How does an antibody grip a surface crowded with arginines? These long, flexible side chains end in a positive charge, and at this site they lie among glutamates, exposed loop backbone and small nonpolar patches, each with different chemical needs. The target is a GntR family transcriptional regulator from Actinomycetes, and the binder is an antibody Fv.

Target sequence: MSSPDVVVRLDPGAPEPPYEQVREAVRAQVDDGTLRPGTRLPPVRRLAETLGLAPGTVARAYKELEALGLIETRGRAGSVVTGGGVERAAREAATTYVGQARGLGLADDEVLELVRRTLRG

Starting design: VH: QVQLVQSGAEVKKPGSSVKVSCKASGYTFTHYSIEWVRQAPGQGLEWMGIILAYSGQADYNQRFKGRVTITADESTSTAYMELSSLRSEDTAVYYCARSSWITNQGLDLWGQGTLVTVSS VL: DIVMTQTPLSLSVTPGQPASISCRSSQSLLDEYGYTDLHWYLQKPGQSPQLLIYEVSNRASGVPDRFSGSGSGTDFTLKISRVEAEDVGVYYCMQSIADIATFGQGTKLEIK

Folding the sequences together gives this model.
Amino acid sequence: MSSPDVVVRLDPGAPEPPYEQVREAVRAQVDDGTLRPGTRLPPVRRLAETLGLAPGTVARAYKELEALGLIETRGRAGSVVTGGGVERAAREAATTYVGQARGLGLADDEVLELVRRTLRG
Amino acid sequence: QVQLVQSGAEVKKPGSSVKVSCKASGYTFTHYSIEWVRQAPGQGLEWMGIILAYSGQADYNQRFKGRVTITADESTSTAYMELSSLRSEDTAVYYCARSSWITNQGLDLWGQGTLVTVSS
Amino acid sequence: DIVMTQTPLSLSVTPGQPASISCRSSQSLLDEYGYTDLHWYLQKPGQSPQLLIYEVSNRASGVPDRFSGSGSGTDFTLKISRVEAEDVGVYYCMQSIADIATFGQGTKLEIK
Repeated sequence: MSSPDVVVRLDPGAPEPPYEQVREAVRAQVDDGTLRPGTRLPPVRRLAETLGLAPGTVARAYKELEALGLIETRGRAGSVVTGGGVERAAREAATTYVGQARGLGLADDEVLELVRRTLRG
Repeated sequence: QVQLVQSGAEVKKPGSSVKVSCKASGYTFTHYSIEWVRQAPGQGLEWMGIILAYSGQADYNQRFKGRVTITADESTSTAYMELSSLRSEDTAVYYCARSSWITNQGLDLWGQGTLVTVSS
Repeated sequence: DIVMTQTPLSLSVTPGQPASISCRSSQSLLDEYGYTDLHWYLQKPGQSPQLLIYEVSNRASGVPDRFSGSGSGTDFTLKISRVEAEDVGVYYCMQSIADIATFGQGTKLEIK
């Protein structure tokens, strides 16, 4: 097998519908590094076969993952993990910090120095 | 009725651009991709590129080296193909065709074609 | 680019007789998931192409069962068991497994 296996275990008893379970399973594997940026996900039709789901259910999960910035679906190349979720979250955290620090009256140099201090411990 | 209807024939000068439209009806536009294929007079079919209607992500045949731009407008269910820096060898019939990025079962619906003639 | 080579480039057939068209790819069309995205189209005179066969052997909706496709790897065949007058046109194979899809050169079928 040349592509990493995406692990999805559906729980019929869970309150979440199947498309949410698929989306969450993939998101979690992207976030914990199991699915690295550049990893190709299975074609929608293949994952749907494996899970016993309608292709549209898996397609919905993939569309939602793309809307979150975690994957990108390219024409013939299929769906590929972008890592955009981690990068986007890190950018949002940095934006929040800078806004809060400026609101407290810190100058740009002070904003940077506080980050340096925090990294040192 | 399920159909793709393209804009009308165009006559263009070398060095100009052309933009062909492809309006979808009778199906949910964002559930499919639109692909563009051209056919020079007396010649075979040449694939130009694809757009995923729901995301706007497009990919292109490198043979056109950035001269082609494919876009989609969800609100009008219309895809567009623009070819710039036209040359006489770009004279062709340009087709749009539908495919499914979900099942990947070929080009199952074609527009009527748009003749673009490039002459000085 | 994956090069698709069709043979013959033209074919003249007596009505009611079989026809066979070959399509060969420059590399295997079998993907890592077991799919082979090789398709056949017919372009009748003055018309847009129409899908005949998708994924090697599946007939598109409305396509008569006298059309069949077969093959694997790099070698594929379209067969018409009994050619009819309405089958006149140019037949194209297409691969859609690579980032850039490609067509064969076409096979013109005529009635003699």

Binder residues are marked HC (heavy chain) or LC (light chain) and numbered sequentially along each chain; unmarked residues belong to the target. All structures and outcomes here come from computational prediction, not measurement. Each step alters the current lead, initially the starting design, and is compared with it.

Q: LC Y33 hydrogen-bonds to S3 and lies against P42, P43 and R46, while LC S96 touches R76. How does a variant with Y to L at LC position 33 and S to Q at LC position 96 rank?

A: Below the current lead in predicted binding. No reliable pose emerges. Losing the aromatic ring beside the prolines may matter, but the two changes cannot be separated.

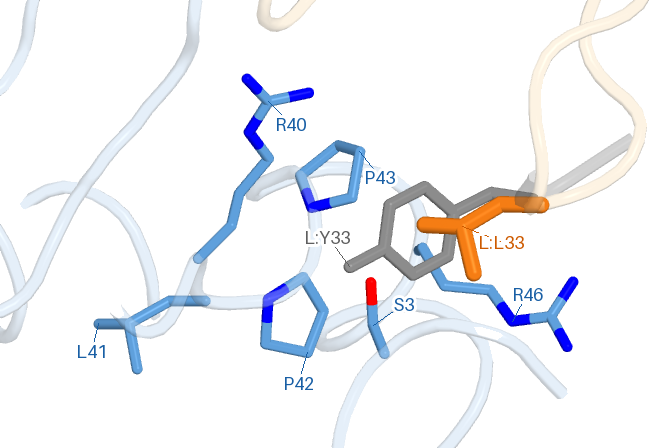
Y to L at LC position 33 is overlaid on the earlier pose, with the old side chain gray, the new one orange and target residues, including S3, P42, P43 and R46, blue. These views use one predicted model apiece and draw its polar contacts as dashes; a bond that most other predictions lack is treated as absent in the text.

Q: HC L52, in CDR-H2, rests on T73. Which way does binding move with L to I at HC position 52?

A: Downward, the prediction says, and the complex cannot be placed with confidence. Isoleucine branches closer to the backbone than leucine, so shape probably matters here as well as hydrophobicity.

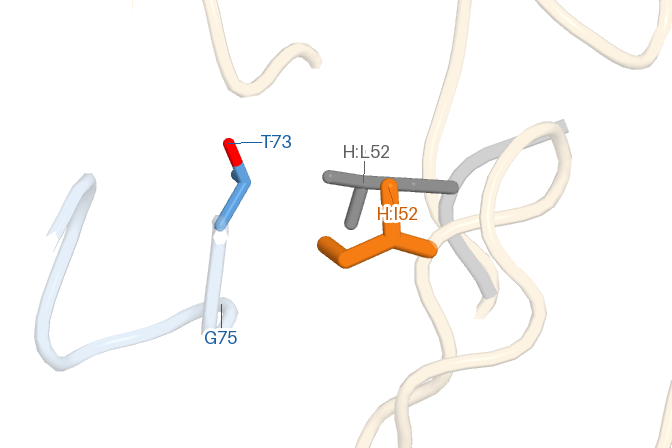
L to I at HC position 52 is shown with T73 and G75.

Q: HC N104, in CDR-H3, sits against R45. Does N to P at HC position 104 make a weaker binder?

A: No, a stronger one is predicted, and it becomes the current lead. Proline keeps the R45 contact. HC T103 trades its backbone hydrogen bond to R45 for contact with P55, and LC Y33 loses its bond to S3. Proline may stiffen the loop in a shape suited to binding.

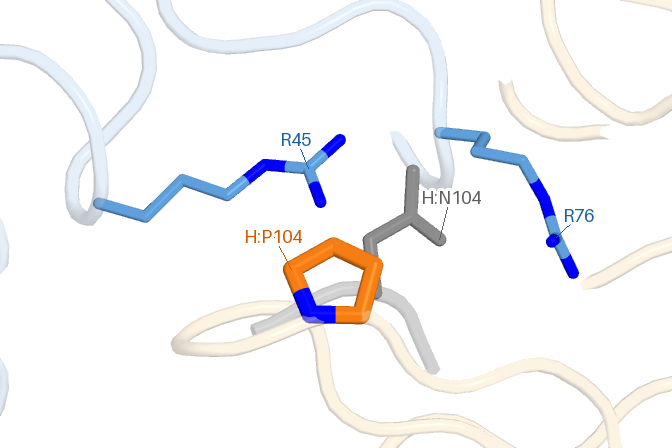
N to P at HC position 104 is shown with R45 and R76.

Q: LC S96, in CDR-L3, now only grazes R76. How does the design bind with S to D at LC position 96?

A: About as the current lead does in the model, so the change is not kept. The aspartate forms a salt bridge with R76, HC W47 meets R76, and the HC P104 backbone bonds to R45, while LC Y33 loses its backbone bond to R46. The cost of stripping water from the charges may cancel the gain.

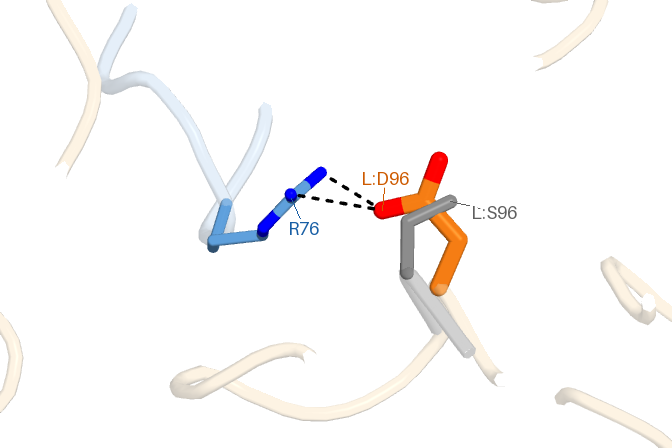
S to D at LC position 96 appears beside R76.

Q: LC Y35 lies along R45 and R46 and hydrogen-bonds to the R46 backbone; LC D99 brushes A77. Is combining Y to W at LC position 35 with D to G at LC position 99 deleterious?

A: Yes, it is predicted to be severely so, with no dependable pose. Tryptophan could crowd the arginines, or glycine could loosen CDR-L3.

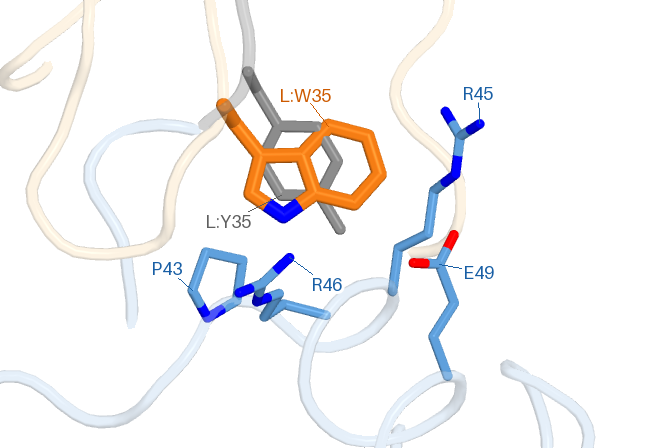
Y to W at LC position 35 is shown with P43, R45, R46 and E49.

Q: HC I102 covers P55 and A59, while HC L107 has no stable target contact. Is I to V at HC position 102, with L to N at HC position 107, an upgrade?

A: No, it is computed to be a sideways move, and the current lead stays. Valine covers the same patch, and asparagine makes no lasting contact. HC S33 gains a hydrogen bond to the G75 backbone as LC Y35 loses its bond to R46. A slightly smaller aliphatic group seems sufficient for this patch.

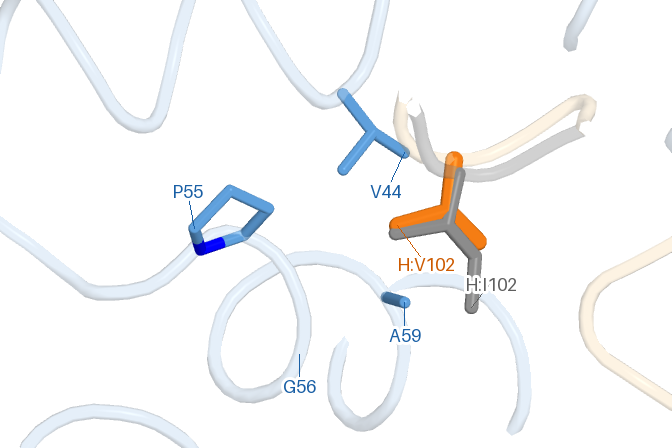
I to V at HC position 102 is shown with V44, P55, G56 and A59.

Q: HC Y54 leans on K63 and E66 and hydrogen-bonds to E66; HC I102 covers P55 and A59. Where does Y to D at HC position 54, with I to Y at HC position 102, rank?

A: Far below the current lead in predicted binding, without a trustworthy pose. Aspartate may repel E66, and tyrosine may be too large for the P55 patch; either could be responsible.

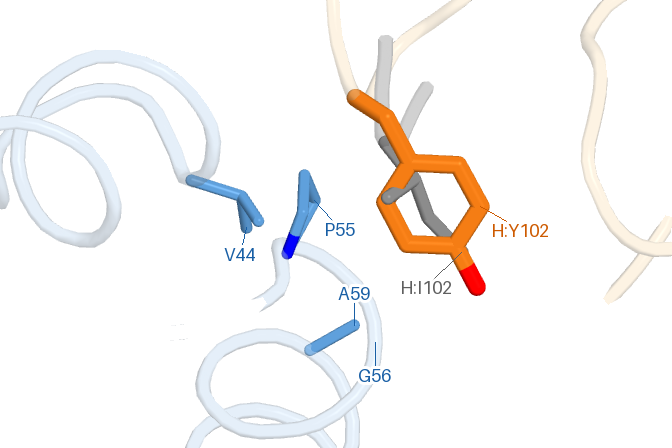
I to Y at HC position 102 appears among V44, P55, G56 and A59.

Q: LC Y33 now rests on P42 and P43, hydrogen-bonds to the L41 backbone, and bonds through its own backbone to R46. LC S96 grazes R76. Which way does binding go with Y to Q at LC position 33 and S to M at LC position 96?

A: Steeply downward in the prediction, and the pose is uncertain. As in the first step, a ring suited to proline packing disappears while LC position 96 grows, so the cause stays ambiguous.

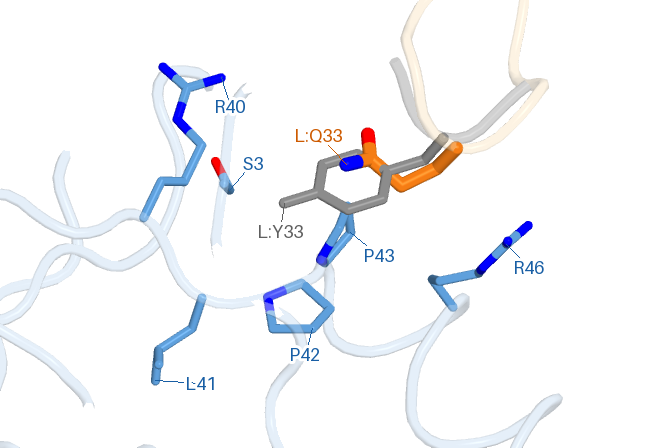
Y to Q at LC position 33 is overlaid on the earlier pose near L41, P42, P43 and R46.

Q: HC Y54 contacts K63 and E66. Does Y to S at HC position 54, on its own, weaken the binder?

A: Yes, predicted binding is far weaker, and no clear pose results. Serine keeps a hydroxyl but presumably lacks both the reach to bond with E66 and the flat face to cover K63.

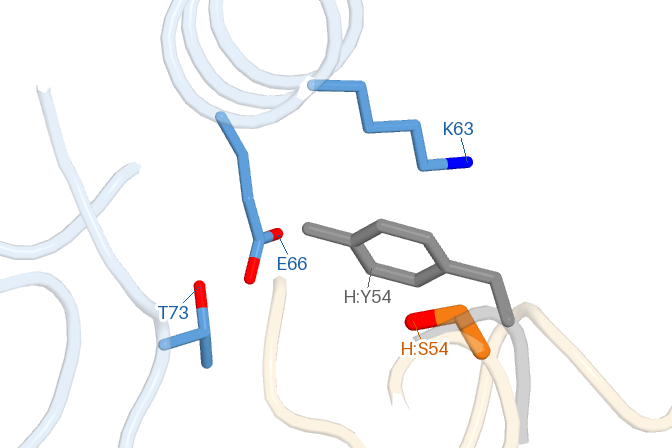
Y to S at HC position 54 is shown with K63, E66 and T73.

Q: HC L107, in CDR-H3, makes no consistent contact with the target. How does the design bind with L to E at HC position 107?

A: Much more weakly, by prediction. There is no settled pose, and contacts do not explain the loss. Since neutral asparagine is tolerated here in an earlier pair, a negative charge may disturb the loop or its packing within the antibody.

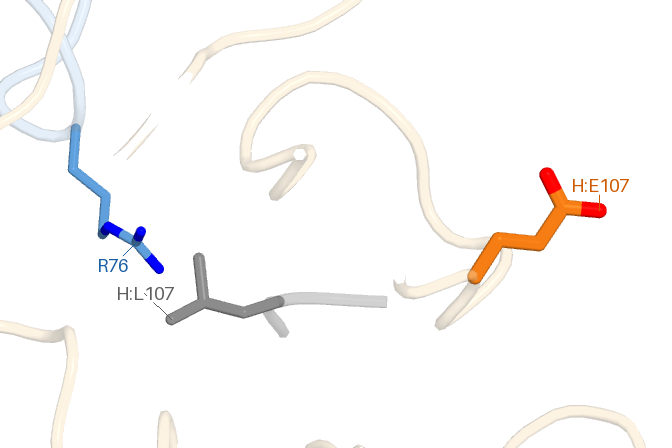
L to E at HC position 107 is overlaid on the earlier pose, with R76 drawn.

Q: HC Q57 touches E72 and hydrogen-bonds to E72 and R74; LC S96 grazes R76. Is Q to N at HC position 57, with S to A at LC position 96, deleterious?

A: No, the pair is predicted to be advantageous, and both changes enter the current lead. Asparagine hydrogen-bonds to E66 and the T73 backbone, and the HC A58 backbone gains a bond to R74. Alanine still only skims R76. The shorter amide may seat CDR-H2 better, though neither change can claim the credit alone.

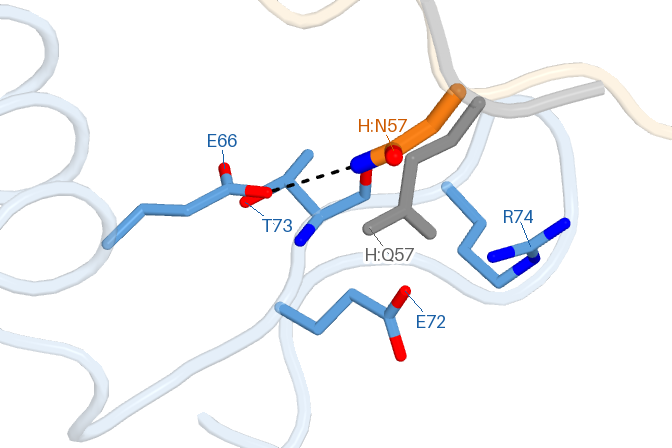
Q to N at HC position 57 is shown with E66, E72, T73 and R74.

Q: HC W101 nestles among V44, A59, K63 and T73, and LC E55 forms a salt bridge with R45. Is W to Y at HC position 101, with E to K at LC position 55, an upgrade?

A: No, it is a predicted downgrade. Tyrosine holds no steady contact, lysine puts a positive charge near R45, and LC Y33 loses its backbone bond to R46. Lost packing and repulsion are both plausible causes.

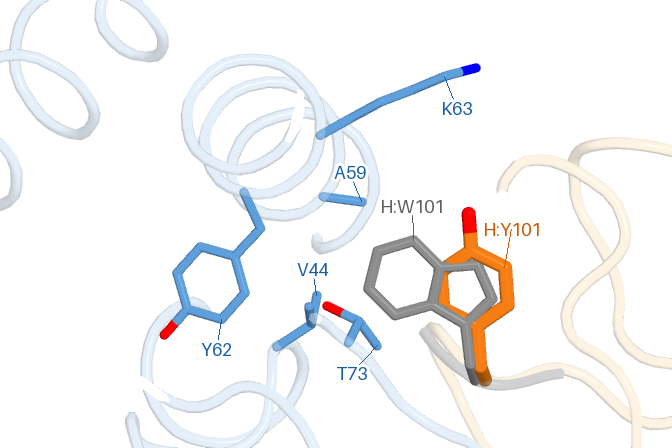
W to Y at HC position 101 appears among V44, A59, Y62, K63 and T73.

Q: HC D59 now lies against R74 and forms a salt bridge with it. How does D to Y at HC position 59 rank?

A: Below the current lead in computed binding. Tyrosine touches and hydrogen-bonds to E72 and R74, and LC D99 gains a salt bridge with R40. However, HC I50 leaves G75 and HC A58 loses its bond to R74. The new contacts apparently cannot replace the charge pairing and close fit at R74.

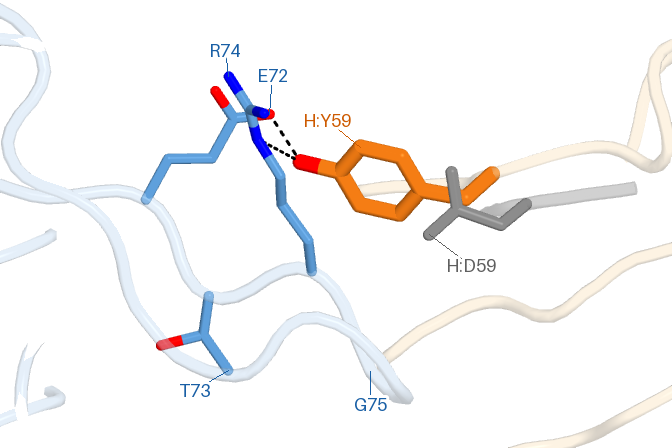
D to Y at HC position 59 is shown with E72, T73, R74 and G75.

Q: HC I102 covers P55 and A59; LC Y35 lines R45 and R46 and bonds to the R46 backbone. Which way does binding move with I to V at HC position 102 and Y to W at LC position 35?

A: Downward: modelled binding deteriorates. Both new residues keep the packing partners, though tryptophan lacks the hydrogen bond. Suspicion falls on its bulk, because an earlier step tolerates both this valine and the loss of that bond, but tryptophan is not tested alone.

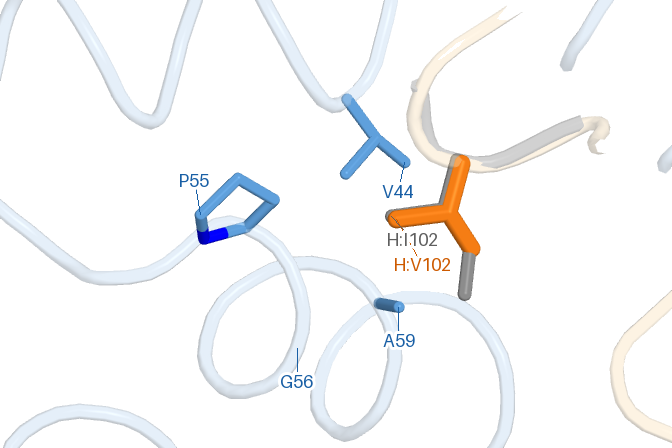
I to V at HC position 102 appears beside V44, P55, G56 and A59.

Q: LC D99 only brushes R76 and A77. Does D to E at LC position 99 make a weaker binder?

A: No, expected binding is essentially unchanged, and the current lead stays. Glutamate makes the same faint contacts, suggesting that extra length matters little at this edge.

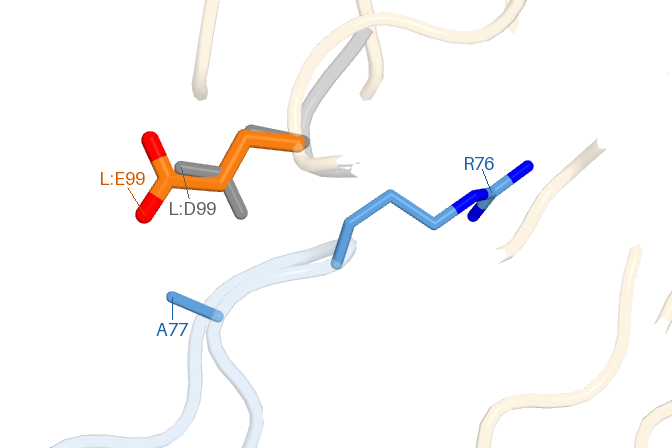
D to E at LC position 99 is shown with R76 and A77.

Q: HC S55 scarcely reaches E66 and T73, while LC D37 forms a salt bridge with R45. How does the design bind with S to N at HC position 55 and D to H at LC position 37?

A: More tightly, by prediction, and both changes are kept. Asparagine presses against E66 and hydrogen-bonds to it and to the T73 backbone, while HC L52 gains contact with R74. Histidine only grazes R45, and LC Y35 loses its bond to R46. The CDR-H2 gains may outweigh the lost salt bridge, although the changes are not separated.

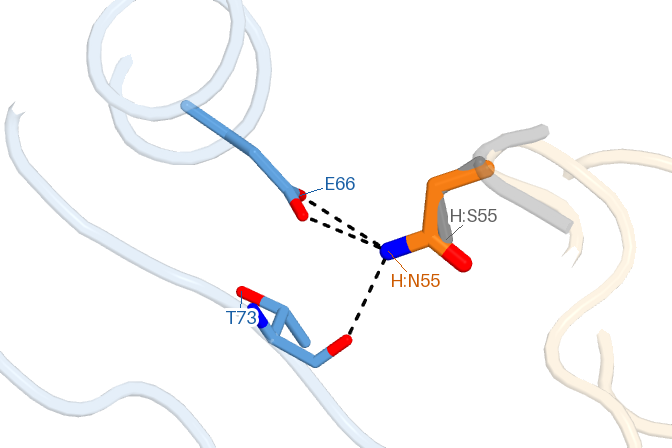
S to N at HC position 55 is shown with E66 and T73.

This variant is the best overall and is predicted to bind far better than the start. It carries HC N55, HC N57, HC P104, LC H37 and LC A96.

Final design: VH: QVQLVQSGAEVKKPGSSVKVSCKASGYTFTHYSIEWVRQAPGQGLEWMGIILAYNGNADYNQRFKGRVTITADESTSTAYMELSSLRSEDTAVYYCARSSWITPQGLDLWGQGTLVTVSS VL: DIVMTQTPLSLSVTPGQPASISCRSSQSLLDEYGYTHLHWYLQKPGQSPQLLIYEVSNRASGVPDRFSGSGSGTDFTLKISRVEAEDVGVYYCMQAIADIATFGQGTKLEIK

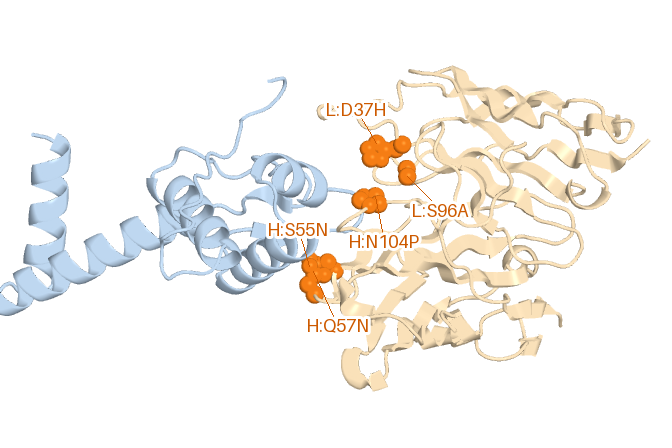
The final complex shows the target in pale blue, the binder in pale orange and the side chains that differ from the start as orange spheres.

The predictions favor aromatic packing flanked by short polar side chains. HC Y54 against K63 and E66 has the clearest support among the aromatics. HC W101 among V44, A59, K63 and T73, LC Y33 on P42 and P43, and LC Y35 along R45 also appear worth keeping, on evidence from paired changes. CDR-H2 fares best with leucine at HC position 52 and, again judging from pairs, asparagines at HC positions 55 and 57 that reach the T73 backbone. CDR-H3 favors proline at HC position 104 and accepts isoleucine or valine at HC position 102.

Acidic residues meet the arginines in the modelled complex: HC E35 pairs with R76, HC D59 with R74, and LC E55 with R45. Yet an added salt bridge at LC position 96 brings no predicted gain, and the best design does without the one at LC position 37. The predictions argue against isoleucine at HC position 52, serine at HC position 54, tyrosine at HC position 59 and glutamate at HC position 107. Less certainly, they also discourage a positive charge facing R45 and added bulk at HC position 102 or LC position 35, along with long side chains at LC position 96.